# Mutating a nanobody against an OmpR/PhoB-type domain

A tryptophan at the end of a helix is the landmark of this site, with an aromatic-rich loop following it and arginines on the surrounding helices. The target is an OmpR/PhoB-type domain-containing protein from Streptomycetaceae, and the binder is a 115-residue nanobody.

Target sequence: MLVFGDLEVDTDGMEVRRAGEQVALTPTEMRLLLEFSSAPGTVLSRDKLLERVWDYGWGGDTRVVDVHVQRLRTKIGQDRIETVRGFGYKLRG

Starting nanobody: QLQLVESGGGLVQAGGSMRLSCAASRNISDDVMGWHRQAPGKQRELVAKIVDVFTGYADSVKGRFTISRDNTKNTVYLQMNSLKVEDTAVYYCAAFAPLTRPYYWGQGTQVTVSS

All structures and binding changes here are computed, with nothing measured in the lab. Numbering is sequential along each chain rather than by an antibody scheme.

In the starting model, binder V32, V51 and F96 surround that tryptophan, target W54. CDR1 also reaches target P27 and T28, while CDR2 lies along the target helix carrying R63 to R71. CDR3 spans target residues including M14, R31 and D55. Each design is made from the best design so far and compared with it.

1. With P98->N, predicted engagement of the target wanes sharply. The CDR3 proline rests against target R31, and the asparagine variant cannot be placed with confidence. Proline restricts the backbone, so a flexible, polar replacement may cost the loop its shape as well as that contact. The mutation is dropped.

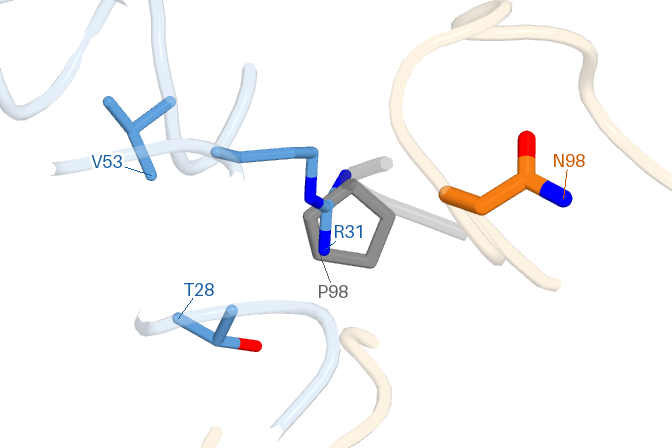
P98->N near target T28, R31 and V53, with the old side chain gray, the new one orange and target residues blue. Throughout, dashed lines are the polar contacts of just the one model drawn; the description keeps to bonds found in a majority of the models.

2. Under F54->I, interaction with the target is expected to be strongly disfavoured. Binder F54, in CDR2, lies across target R63, V64 and V67, and no reliable complex emerges with isoleucine. Both side chains are hydrophobic, which suggests that the ring's reach or flat shape matters. F54 stays.

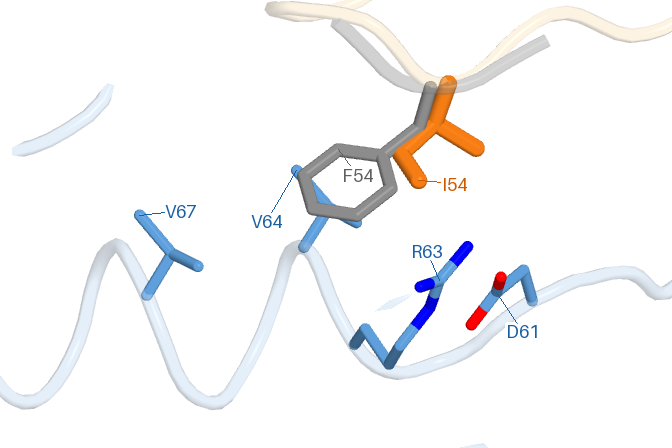
F54->I beside target D61, R63, V64 and V67.

3. If D52->E were made, predicted binding would be about the same. This CDR2 aspartate forms a salt bridge with target R71. Glutamate, one methylene longer, keeps the bridge and adds a hydrogen bond to target H68. Elsewhere, binder F54 picks up target D61 while binder D30 loses its packing against target P27, so gains and losses may cancel. The starting design remains the best so far.

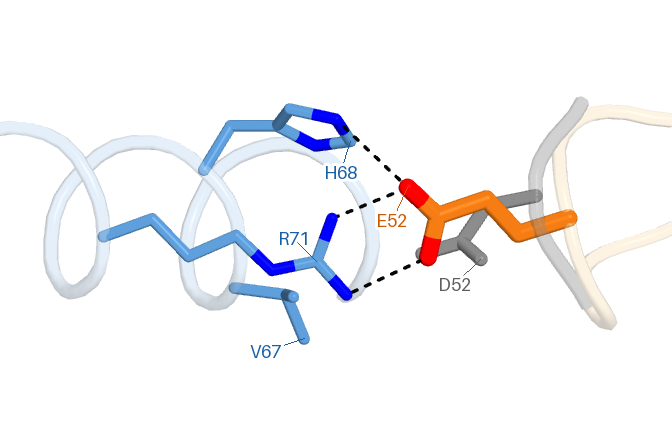
D52->E with target V67, H68 and R71.

4. The computed outcome of D30->R, Y57->R and R101->E together is a large loss. Binder D30, in CDR1, sits against target P27 and T28 and hydrogen bonds to the threonine, while binder Y57, in CDR2, only grazes target W58. Binder R101, in CDR3, touches target R31 and bonds to the backbone of target R52. Reversing a positive charge next to an arginine looks attractive, but the variant has no trustworthy pose and the mutations cannot be judged separately. None is kept.

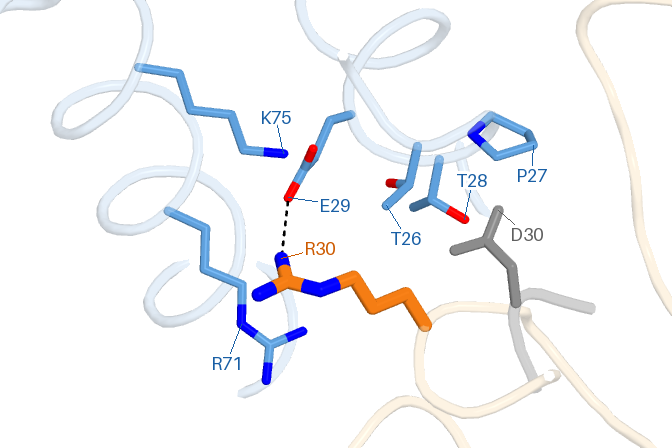
D30->R among target residues including T26, P27, T28 and E29.

5. For D30->E, F54->V and R101->K, the prediction is weaker binding than the best design so far. Charges are preserved, but geometry changes: the acid at target T28 lengthens, the hydrophobic group at target V64 shrinks, and an amine replaces the guanidinium near target R52. Any of these could spoil the fit, and the model is too uncertain to show new contacts. All are discarded.

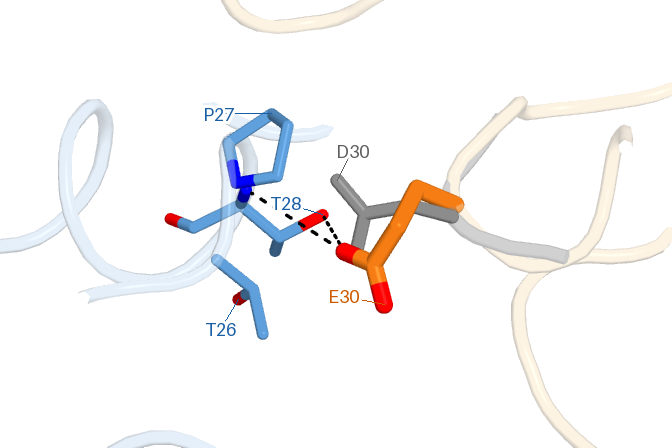
D30->E next to target T26, P27 and T28.

6. In silico, the affinity of the G56->Y variant improves over the best design so far. The CDR2 glycine offers a backbone hydrogen bond to target Y56, whereas the new tyrosine lies against target G57, W58 and G59. Target W58 also gains contact with binder V32 and V51 and leaves framework L46. Binder K49 stops packing against target Y56 and bonds to its backbone instead of that of target D55. The ring plausibly gives this loop more surface to settle on. G56->Y is carried forward.

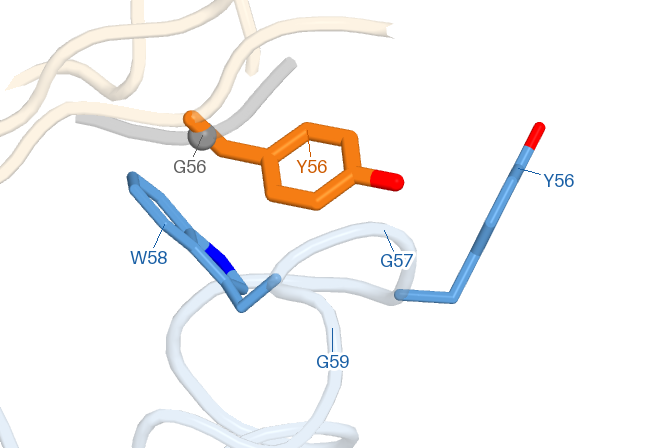
Binder G56->Y with target Y56, W58 and the neighbouring glycines G57 and G59.

7. With F54->R, modelled engagement falls steeply. The phenylalanine's contacts with target R63, V64 and V67 give way to a complex too uncertain to interpret. A positive charge probably suits neither the valines nor the target arginine, and the ring is lost as well. F54 is retained.

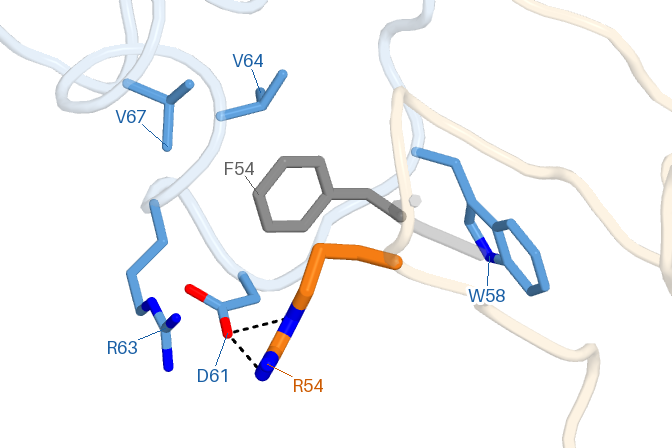
F54->R near target W58, D61, R63, V64 and V67.

8. Under D30->F, V32->E and V51->L, interaction is predicted to be heavily disfavoured. Phenylalanine cannot make the aspartate's side-chain hydrogen bonds to target T28. Binder V32 in CDR1 and V51 in CDR2 both touch target W54 and W58, so this aromatic patch is offered a charge and a differently branched side chain. No dependable pose shows which matters most, and the set is dropped.

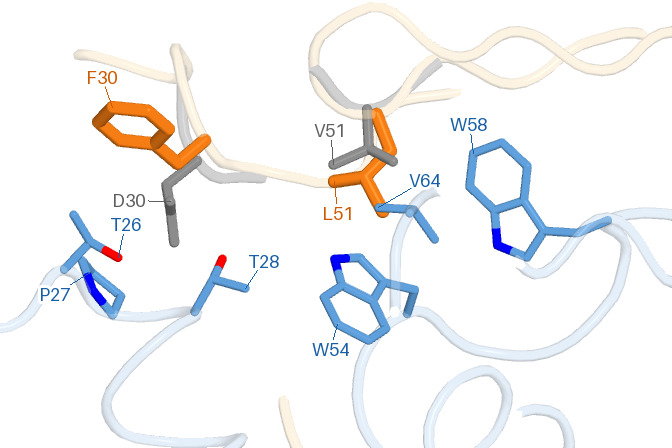
D30->F and V51->L, laid onto the earlier design's pose, with target P27, T28, W54 and W58.

9. If F54->M were made, binding would be badly compromised, according to the prediction. Methionine still reaches target R63 and V64 but exchanges V67 for D61, and binder L99 loses a backbone hydrogen bond to target R31. Together with the other replacements, this suggests that a flexible chain is a poor substitute for a broad, rigid ring. The mutation is not kept.

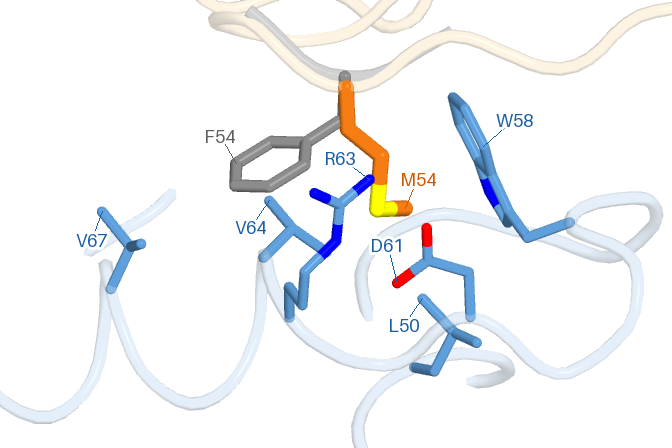
F54->M among target residues including D61, R63, V64 and V67.

10. The predicted outcome of D52->E, now in the design carrying G56->Y, is an improvement. As in design 3, glutamate holds the salt bridge to target R71 and adds a hydrogen bond to target H68. This time no contact is lost elsewhere, which may be why the extra bond pays off. A mutation's value can depend on its background. E52 is carried forward.

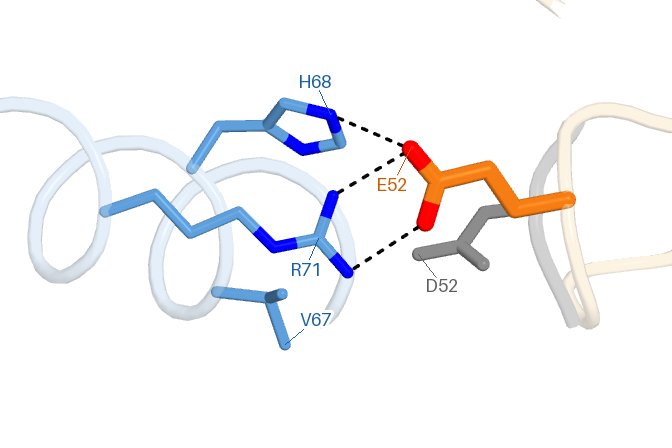
D52->E alongside target V67, H68 and R71.

11. For D30->L, E52->D and L99->G, the computed call is much weaker binding. Leucine lacks the carboxylate that bonds to target T28, and aspartate undoes the extension toward target H68. Glycine removes a CDR3 side chain that covers target M14, P27, M30 and R31. Each is a plausible cost, but the variant has no well-defined placement and the blame cannot be divided. The best design so far stands.

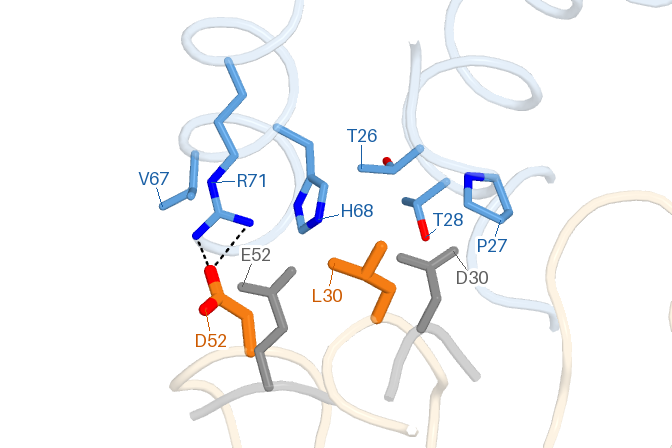
D30->L and E52->D with target P27, T28, H68 and R71.

12. In silico, the affinity of the variant with K49->M, P98->D and R101->K declines greatly. Binder K49, in CDR2, bonds to the backbone of target Y56 and lies against target G57 and W58. Methionine has no amine for that bond. The backbone of binder P98 bonds to target R31, and in this model binder R101 forms a salt bridge with target E35. New contacts cannot be read reliably, though a lost bond and a loosened CDR3 are reasonable suspects. None is retained.

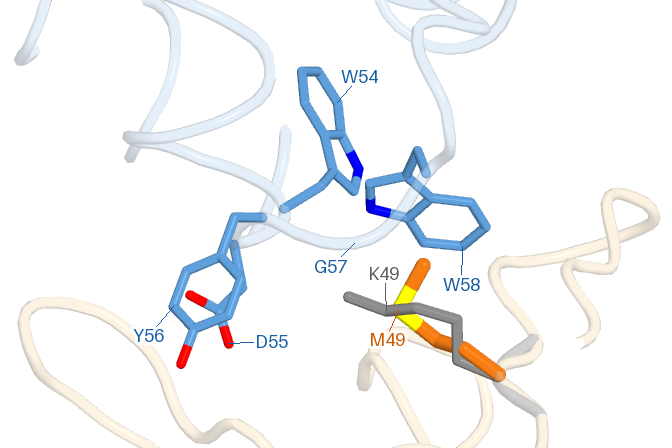
K49->M, laid onto the earlier design's pose, beside target W54 through W58.

13. With V51->I, Y57->F and P102->E, predicted engagement intensifies. Binder I51 stays on target W54 but lacks the valine's contact with W58. Binder F57 just brushes target Y56, where the tyrosine has no steady partner, and CDR3 position 102 makes no lasting contact before or after. Binder L99 also loses its packing against target R31. These contacts do not explain the gain, and no single mutation can take the credit. All three are carried forward.

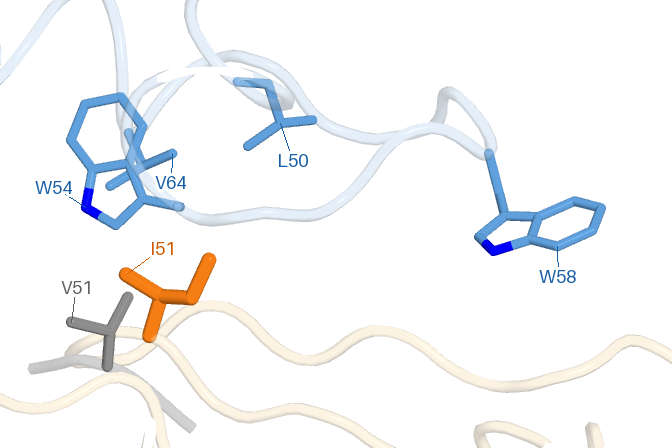
V51->I with target L50, W54, W58 and V64.

14. Under R101->Y, interaction is expected to be disfavoured. Tyrosine still leans on target R31, but its hydrogen bond goes to the backbone of target E51 instead of R52. Binder P98 and L99 both lose their backbone bonds to target R31, suggesting that the binder's arginine helps seat CDR3. R101 stays.

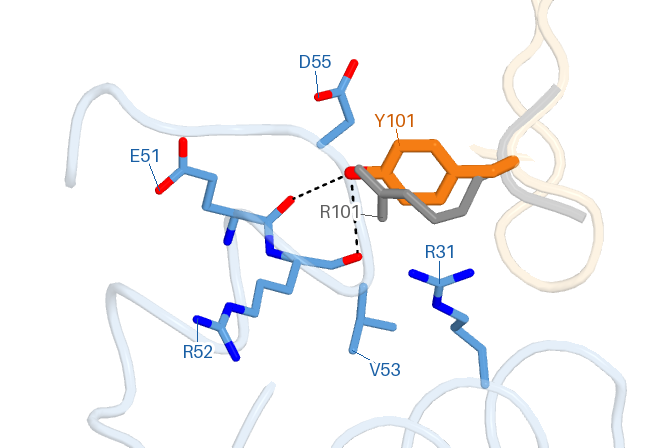
R101->Y near target R31, E51, R52 and D55.

15. If R101->A were made, modelled binding would be compromised. Alanine keeps neither the contact with target R31 nor the bond to the backbone of target R52. Binder L99 regains packing against target R31 but again loses its backbone bond there. Apparently the binder arginine's contacts outweigh any repulsion from the nearby positive charge, and the mutation is dropped.

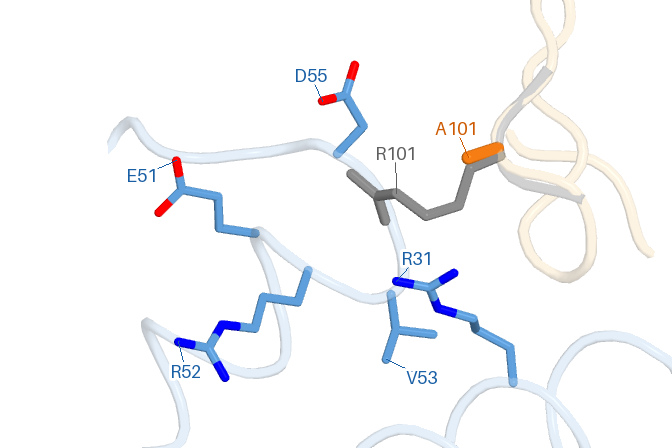
R101->A near target R31, E51, R52 and D55.

16. The computed outcome of F57->V is essentially no change. Both side chains only skim target Y56, so the ring at this CDR2 position probably contributes little. The best design so far keeps F57.

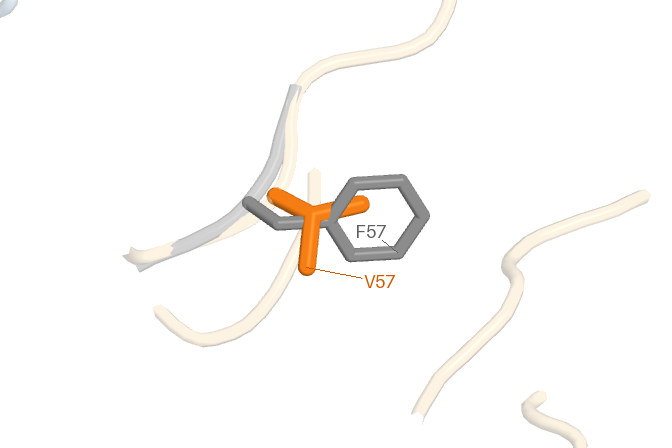
F57->V, with no target residue close enough to be drawn.

17. For Y103->R, predicted binding is about level with the best design so far. The CDR3 tyrosine rests on target D55 and hydrogen bonds to it, while arginine forms a salt bridge with the same residue. The two ways of meeting the carboxylate seem roughly equivalent. Y103 remains.

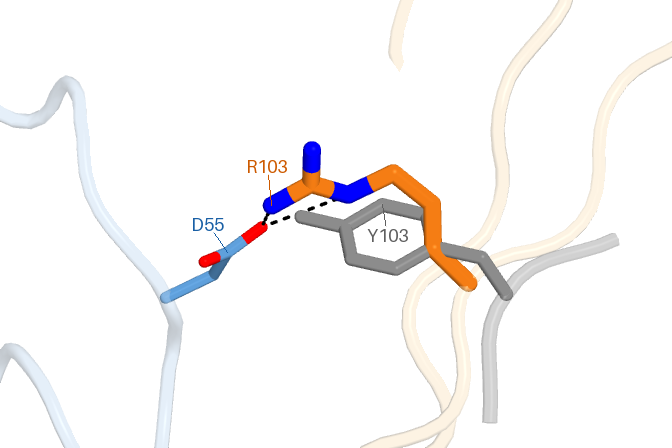
Y103->R with target D55.

18. In silico, the affinity of the L99->Y variant declines. Tyrosine preserves the leucine's contacts with target M14, P27 and M30 and its backbone bond to target R31, and it also reaches target L34. The contacts alone do not account for the loss, though a larger ring with a polar tip may fit this nonpolar patch less well. L99 stays.

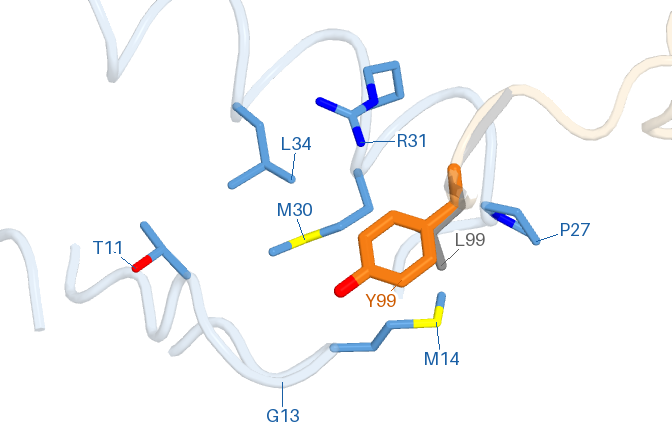
L99->Y among target M14, P27, M30, R31 and L34.

The best design overall is design 13, which carries V51->I, D52->E, G56->Y, Y57->F and P102->E. It is predicted to bind far better than the starting nanobody, and its interface is modelled with confidence.

Final nanobody: QLQLVESGGGLVQAGGSMRLSCAASRNISDDVMGWHRQAPGKQRELVAKIIEVFTYFADSVKGRFTISRDNTKNTVYLQMNSLKVEDTAVYYCAAFAPLTREYYWGQGTQVTVSS

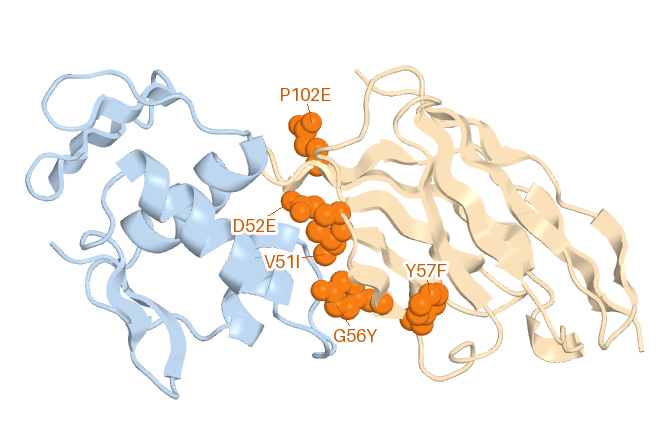
The whole final complex, with the target pale blue, the binder pale orange and the side chains that differ from the start as orange spheres.

So what does this target want? The predictions favor a nonpolar surround for target W54, supplied by binder V32, I51 and F96, together with aromatic side chains in CDR2. Binder position 54 does best as phenylalanine, against target R63 and V64. Position 56 does better as tyrosine than glycine, although its partners vary between models: in the final complex it touches target L50, Y56 and D61 and bonds to the D61 backbone. With that tyrosine present, glutamate is favoured at binder position 52, where it reaches both target H68 and R71.

In CDR3, the predictions favor proline at 98 against target R31, leucine at 99 on target M14, P27 and M30, and arginine at 101 reaching the backbone of target R52. Binder D30 and K49 supply hydrogen bonds to target T28 and the loop after W54. They look worth keeping, though they are only mutated in combinations. There is more freedom at binder position 57, which accepts phenylalanine or valine, and at 103, where tyrosine or arginine can partner target D55.

The binder changes to avoid, on these predictions, are aliphatic or positively charged replacements for F54, giving up P98 or R101, and enlarging L99 to tyrosine.